# Designing a nanobody against a luciferase-like monooxygenase family protein

The target is a luciferase-like monooxygenase family protein from Mycobacterium kansasii: MPSPRPPVLLGVNSVALASLAGARCDGVNVRLDHPRIGQFFDAARRARAASANAGVPFDISATTPMSEAALDPDGPAQRRLAELGGHRLILVS

The starting nanobody, numbered sequentially along its chain, is: QVKLEESGGGLVQAGRSLRLSCAASEHLSSLFSMGWFRQAPGKERESVAVIFIDDSSTSYADSVKGRFTISRDNAKKTLYLQMNSLKPEDTAVYYCAANTSPNPYIASWGQGTQVTVSS

The predicted pose of the binder on its target:
């Protein structure tokens, strides 16, 4: 088999895409303020567990605008990500 | 890390049934999911059946729907796979797997049990 490919992180805005990310990709990303972010993370996790990639590490991340509040490790963005079971917050300008 | 031990595999005639068991080293309610996977010689491992612990929902491969049933006994810390109407195509090593947390996503695997279905 060829050497490992670069990791593929899929940004998603639907359950179908979240499930695809979980089953076939290396991670999922959703805007933190998306009203269905919890549903998308859950769909990705469940699809991963039921796929041939079960047991292969999977990255769960959210994107939010950069701000001093978002950088605060005790701030609301970090707390919401932790409640959702996410691994990484990606800040964008 | 949860330890998993499969049992119940063997040689069985097509059309017959077999029940696999998977004993876990810790209480099943602490897990995110458990499942059965299989690998035939020369093929990639495939998902057979998975149960999600929080709501007991299940997922099955299309090739086994209606024939296989995943279930669990929390008191015995044991996962089961009831395999009915077995076909030669079901011949594989069957692995039990458990995921202890969705964050990070970590799975534990058993050693596998051979199931051979003769025609």
């Amino acid at each position: 088999m060829p050497s490992p490919r670069p990791p593929v992180l899929l940004g998603v805005n639907s359950v179908a895409l979240a499930s695809l990310a979980g089953a076939r990709c290396d991670g999922v990303n959703v805007r933190l303020d998306h009203p269905r972010i919890g549903q998308f993370f859950d769909a990705a996790r469940r699809a991963r567990a039921a796929s041939a990639n079960a047991g292969v590490p999977f990255d769960i991340s959210a994107t939010t605008p950069m701000s001093e509040a978002a950088l605060d490790p005790d701030g609301p963005a970090q707390r919401r990500l932790a409640e959702l079971g996410g691994h990484r917050l990606i800040l964008v300008s | 890390q949860v330890k998993l031990e499969e049992s119940g595999g063997g040689l069985v005639q097509a059309g017959r049934s077999l029940r696999l068991s998977c004993a876990a080293s810790e209480h099943l309610s602490s897990l995110f999911s458990m499942g059965w996977f299989r690998q035939a010689p020369g093929k990639e491992r495939e998902s057979v059946a998975v149960i999600f612990i929080d709501d007991s929902s299940t997922s099955y491969a299309d090739s086994v729907k209606g024939r296989f049933t995943i279930s669990r006994d929390n008191a015995k810390k044991t996962l089961y796979l009831q395999m009915n109407s077995l076909k030669p195509e079901d011949t594989a090593v069957y692995y039990c797997a458990a995921n202890t947390s969705p964050n990070p996503y970590i799975a534990s695997w058993g050693q596998g049990t051979q199931v051979t279905v003769s025609s």

Nothing here was measured in an experiment, and all structures and binding effects are computational predictions.

## Trial 1

What happens when the binder's CDR3 receives N99→Q and P102→N? The pair outperforms the starting design in silico and becomes the template.

N99 only grazes the target's A49 and G55, whereas Q99 packs against A49, plausibly through its extra length. N102 gives up the proline's contact with target R45. Elsewhere, the binder's Y105 trades target R48 for H87, and its N103 lets go of target G85. With these losses alongside the gains, the contacts only partly explain the improvement.

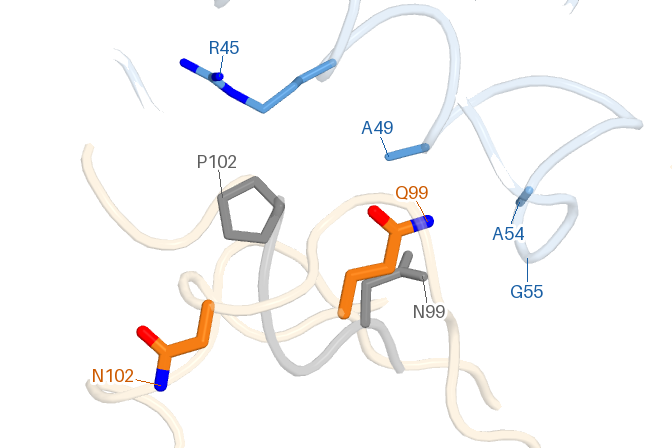
N99→Q and P102→N are shown near target R45, A49, A54 and G55, with old side chains gray, new ones orange and target residues blue. Throughout, dashed lines are the polar contacts of just the one model drawn; the description keeps to bonds found in a majority of the models.

## Trial 2

How does the binder fare with F52→Y in CDR2 and Y105→M in CDR3? It ranks far lower, so the template stays.

Y52 still packs against target R46 and adds a hydrogen bond to its backbone. M105 leaves target H87 for R45 and R48. These reasonable-looking contacts do not explain the drop, a reminder that an extra hydrogen bond guarantees nothing.

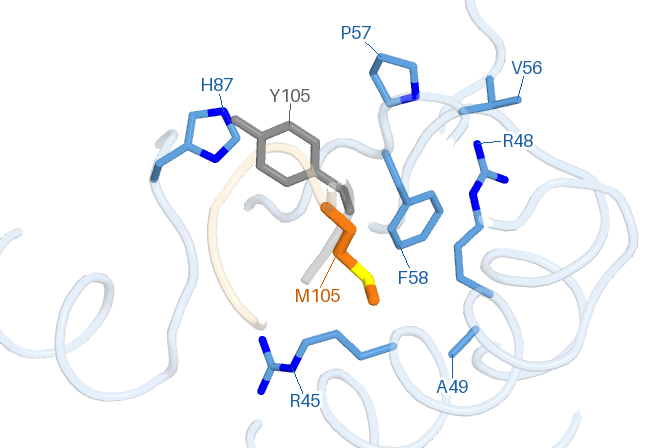
Y105→M is shown with target R45, R48, A49 and H87.

## Trial 3

What if S33→R in CDR1 joins D54→T in CDR2 and Y105→S? This variant scores far below the template and is dropped.

In the template, S33 skims target A49, D54 forms a salt bridge with target R46, and Y105 rests on target H87. The variant has no reliable pose. Adding positive charge and removing negative charge may be unfavorable near the target's arginines, though the lost aromatic ring could also matter.

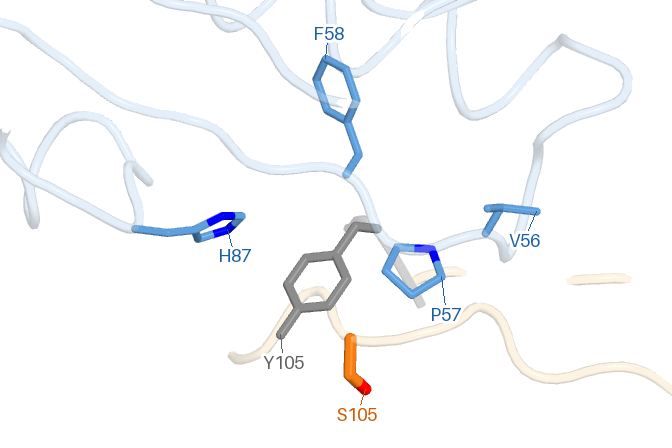
Y105→S is overlaid on the template's pose near target V56, P57, F58 and H87.

## Trial 4

What do framework-adjacent V50→Y in CDR2 and Y105→W do? They are expected to hurt badly, and neither is kept.

The binder's V50 packs against target A50, and Y105 against target H87. With both enlarged, the complex cannot be modelled with confidence. Crowding is one possibility, since tyrosine needs much more room than valine.

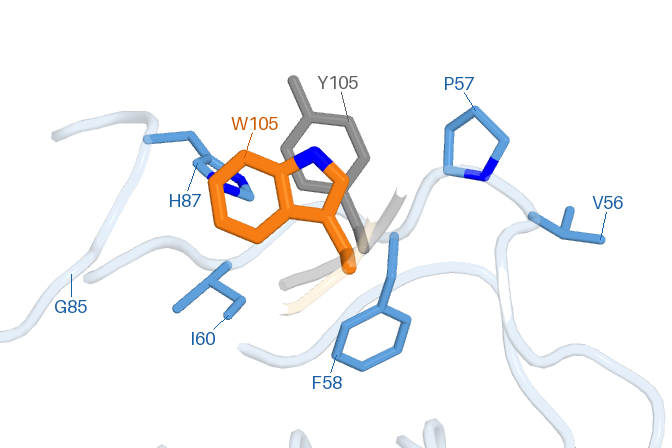
Y105→W is shown with target V56, P57, F58, I60, G85 and H87.

## Trial 5

How do D54→S and Q99→P compare with the template? They rank lower, and the template stands.

S54 replaces the salt bridge to target R46 with a hydrogen bond. P99 only brushes target A49, where glutamine packed, and the binder's Y105 loses target H87. Proline restricts the backbone and may reshape CDR3, but its effect cannot be separated from the lost charge.

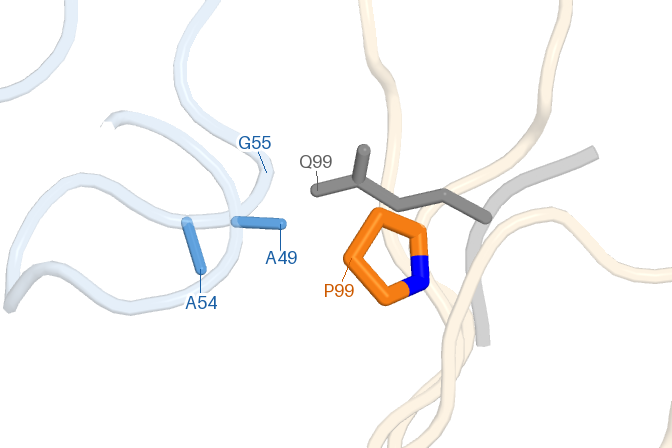
Q99→P is shown with target A49, A54 and G55.

## Trial 6

What follows from F52→N with Y105→R? The variant underperforms by a wide margin in silico and is set aside.

The binder loses the rings that lay against target R46 and H87, and no dependable pose emerges. Asparagine offers little nonpolar surface, while the new arginine may be repelled by the target's own.

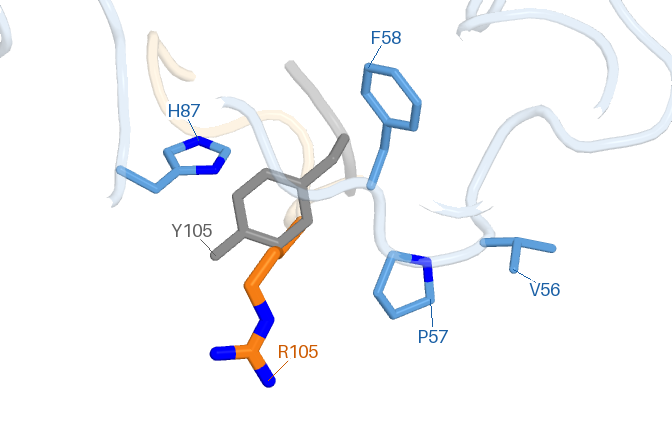
Y105→R is overlaid on the template's pose near target V56, P57, F58 and H87.

## Trial 7

Where does the design stand after F32→Y in CDR1, D54→S and Q99→N? It scores far below the template, which is retained.

F32 packs against target R45 and R46, but Y32 merely grazes them, along with D42 and A49. S54 hardly reaches target R46, and N99 has no lasting contact. All three sites loosen together, which probably accounts for the decline.

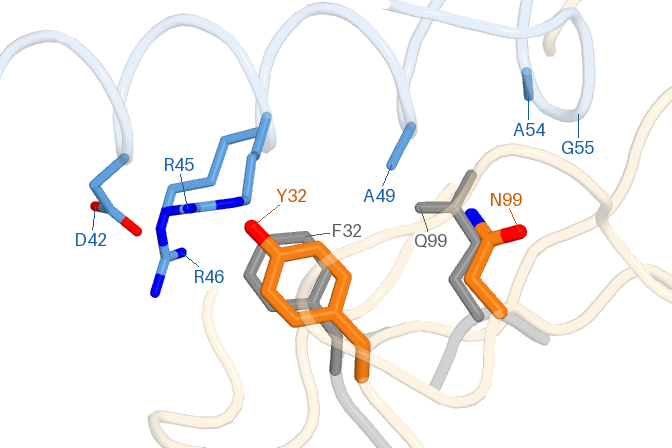
F32→Y and Q99→N are shown with target D42, R45, R46, A49, A54 and G55.

## Trial 8

What is the effect of S33→Q together with S57→W in CDR2? The pair ranks much lower and is discarded.

The binder's S33 lies lightly against target A49, and S57 hydrogen-bonds to target R46. The variant cannot be placed reliably, perhaps because these small residues occupy spaces too tight for larger ones.

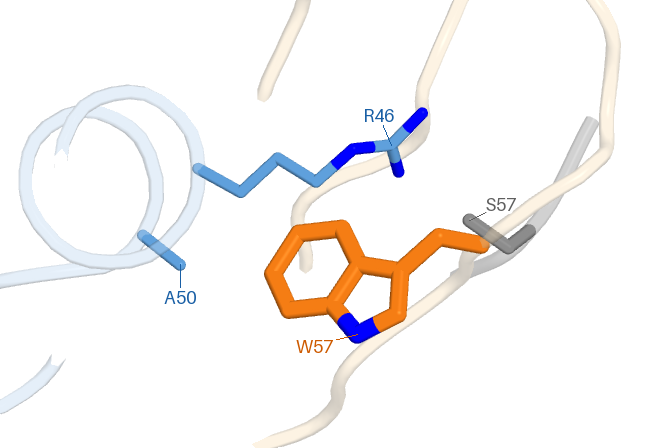
S57→W is overlaid on the template's pose near target R46 and A50.

## Trial 9

What about combining F32→W, S59→F in CDR2 and Y105→M? This design scores above the template and replaces it.

W32 keeps target R45 and R46 and extends to A49. F59 packs against target A50, which serine only skimmed. M105 exchanges target H87 for R45, R48 and A49. The binder's N102 now packs against target R45 and hydrogen-bonds to it through the backbone, and N103 regains its bond to the target's G85 backbone, although Q99 slips off target A49.

Broader nonpolar coverage of the target helix is a likely explanation, because alanines and arginine stems both offer packing surface. Y105→M also appeared in trial 2, so suspicion for that drop shifts toward F52→Y.

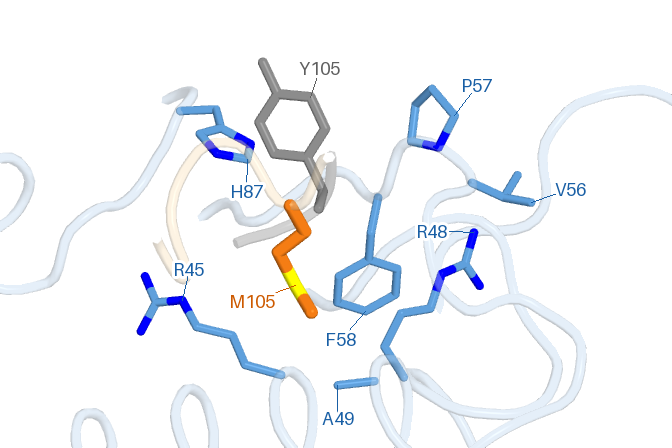
Y105→M is shown with target R45, R48, A49 and H87.

## Trial 10

How does the template respond to F52→W and M105→A? The result underperforms heavily in silico and is not carried forward.

W52 keeps the phenylalanine's contacts with target R46 and A49 and adds A50. A105 abandons target R45, R48 and A49, only brushing G55 and V56, and the binder's N102 loses its hydrogen bond to target R45. Alanine may leave a gap, though the larger ring at 52 could also be responsible.

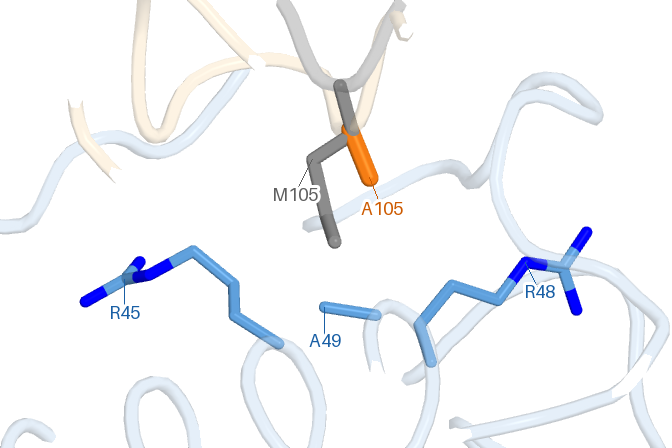
M105→A is shown with target R45, R48 and A49.

## Trial 11

What comes of F52→Y paired with S57→N? The pair is expected to hurt substantially, leaving the template unchanged.

Both binder positions meet target R46, F52 by packing and S57 by hydrogen bonding, and F52 also covers target A49. The variant yields no trustworthy pose. This further setback with Y52 suggests that the site accommodates a hydroxyl poorly, although the substitution is never tested alone.

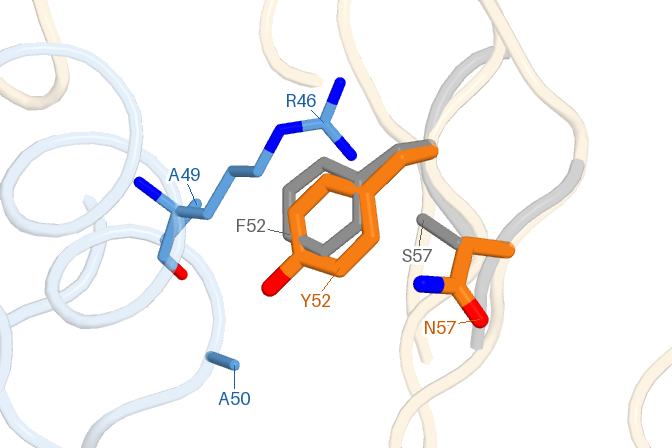
F52→Y and S57→N are overlaid on the template's pose near target R46, A49 and A50.

## Trial 12

What do N103→D and I106→T in CDR3 bring? The design ranks higher and becomes the template.

D103 gives up the asparagine's hydrogen bonds to target H87 and the G85 backbone, and position 106 has no persistent contact before or after. The binder's P104 gains packing against target G55, while M105 leaves target R45 and R48, and N102 loses its hydrogen bond to R45. The contacts do not explain the gain. A different loop shape or added negative charge near an arginine-rich surface might contribute.

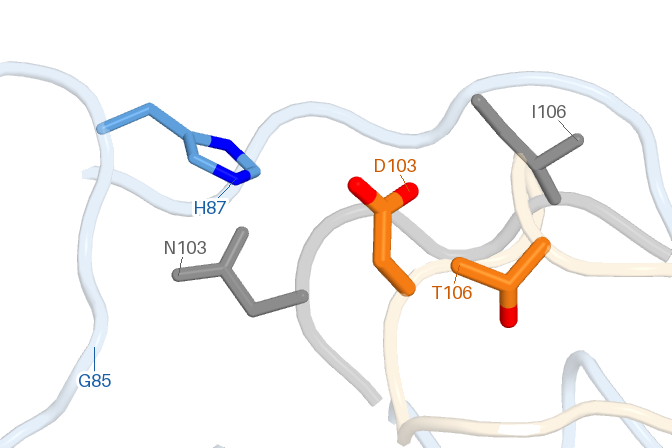
N103→D and I106→T are shown with target G85 and H87.

## Trial 13

How do F52→R, D54→N and P104→I in CDR3 perform together? They score far below the template and are dropped.

The binder's F52 covered target R46 and A49, D54 paired with R46, and P104 lay against target G55. No confident placement is found for the variant. Introducing a positive charge beside target R46 while removing a negative one could cause repulsion, and losing proline may loosen CDR3.

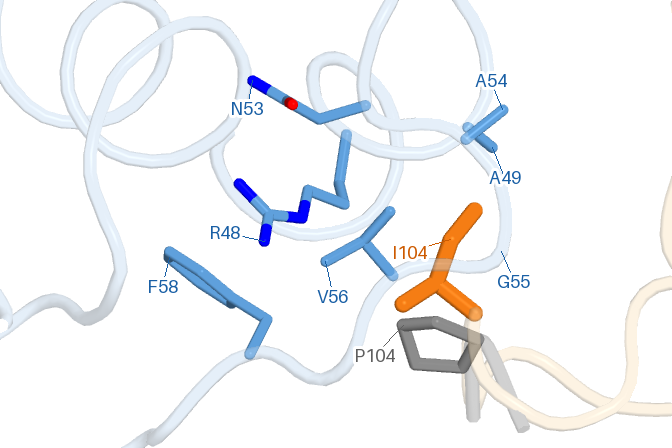
P104→I is overlaid on the template's pose near target R48, A49, A54, G55 and V56.

## Trial 14

What happens with S57→Y and Q99→Y? The variant ranks far lower, and the template remains.

In the template, S57 hydrogen-bonds to target R46, and Q99 lightly touches target A49 and G55. With both tyrosines, the pose is uncertain. As with the earlier tryptophan and asparagine, position 57 may lack room, though each had a companion substitution.

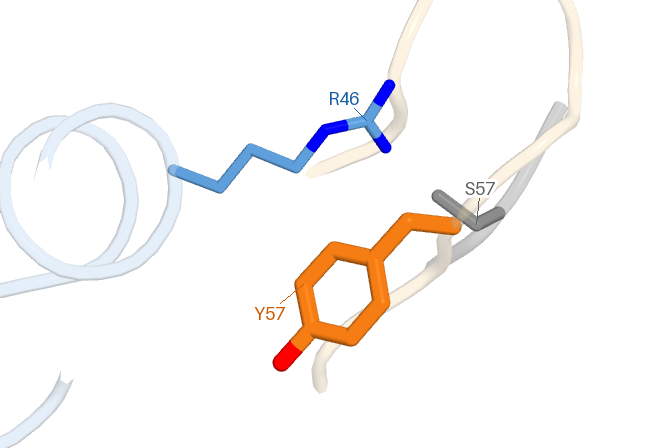
S57→Y is overlaid on the template's pose near target R46.

## Trial 15

What if the binder takes F52→S, F59→L and P104→E? These are expected to hurt considerably, and none is retained.

The original side chains pack against the target: F52 on R46 and A49, F59 on A50, and P104 on G55. Their replacements give no dependable pose, possibly because too much nonpolar surface disappears at once.

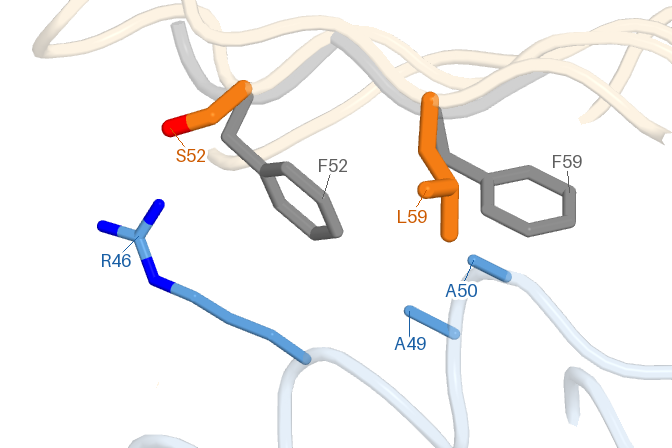
F52→S and F59→L are overlaid on the template's pose near target R46, A49 and A50.

## Trial 16

How do D54→M and N102→Q affect the design? It ranks about level with the template, which is kept.

M54 loses the salt bridge to target R46 and makes no lasting contact, while Q102 packs against target R45 as asparagine did. The D54 salt bridge therefore appears dispensable here, perhaps because the binder's D55 can supply the charge, unless Q102 offsets the loss.

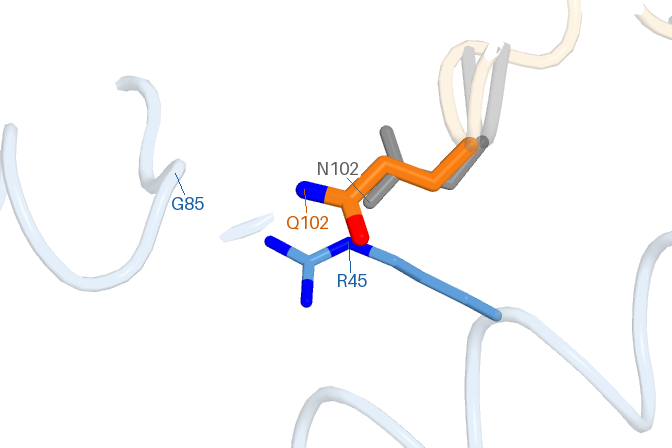
N102→Q is shown with target R45 and G85.

## The final design

The best design comes from trial 12 and ranks far higher than the start, with a confidently predicted interface. It carries F32→W, S59→F, N99→Q, P102→N, N103→D, Y105→M and I106→T.

Its sequence is: QVKLEESGGGLVQAGRSLRLSCAASEHLSSLWSMGWFRQAPGKERESVAVIFIDDSSTFYADSVKGRFTISRDNAKKTLYLQMNSLKPEDTAVYYCAAQTSNDPMTASWGQGTQVTVSS

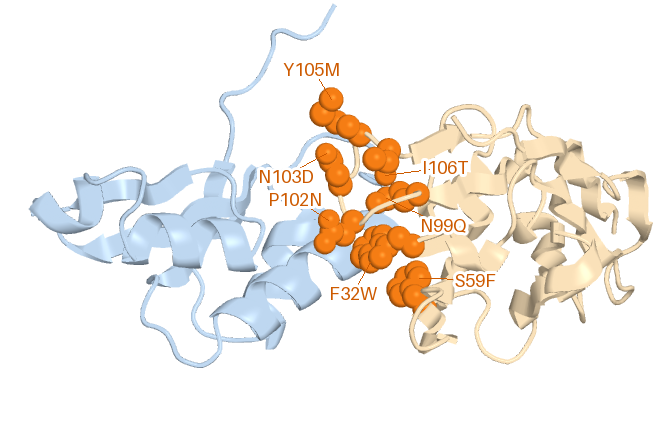
The final complex shows the target in pale blue and the binder in pale orange, with side chains that differ from the start as orange spheres.

## What this target wants from a binder

The predictions favor nonpolar coverage of the target helix at R45, R46, A49 and A50. The binder's W32 and F52 lie over the arginines and A49, while V50 and F59 cover A50. Framework S47 hydrogen-bonds to the target's A50 backbone.

Around target R46, the favored arrangement is acidic and small polar side chains: D54, D55 and S57, with D54 apparently replaceable. Either asparagine or glutamine at binder position 102 can pack against target R45.

The following target loop also takes nonpolar partners, with the binder's F37 and W109 on A54, P104 on G55, and M105 on P57. Hydrogen bonds to target G85 and H87 appear unnecessary.

The predictions discourage replacing F52, enlarging S33, V50 or S57, shrinking position 105 to alanine or serine, and adding arginines to this interface. Every variant with such a change ranks far lower, but each carries other substitutions too, so these cautions are inferences.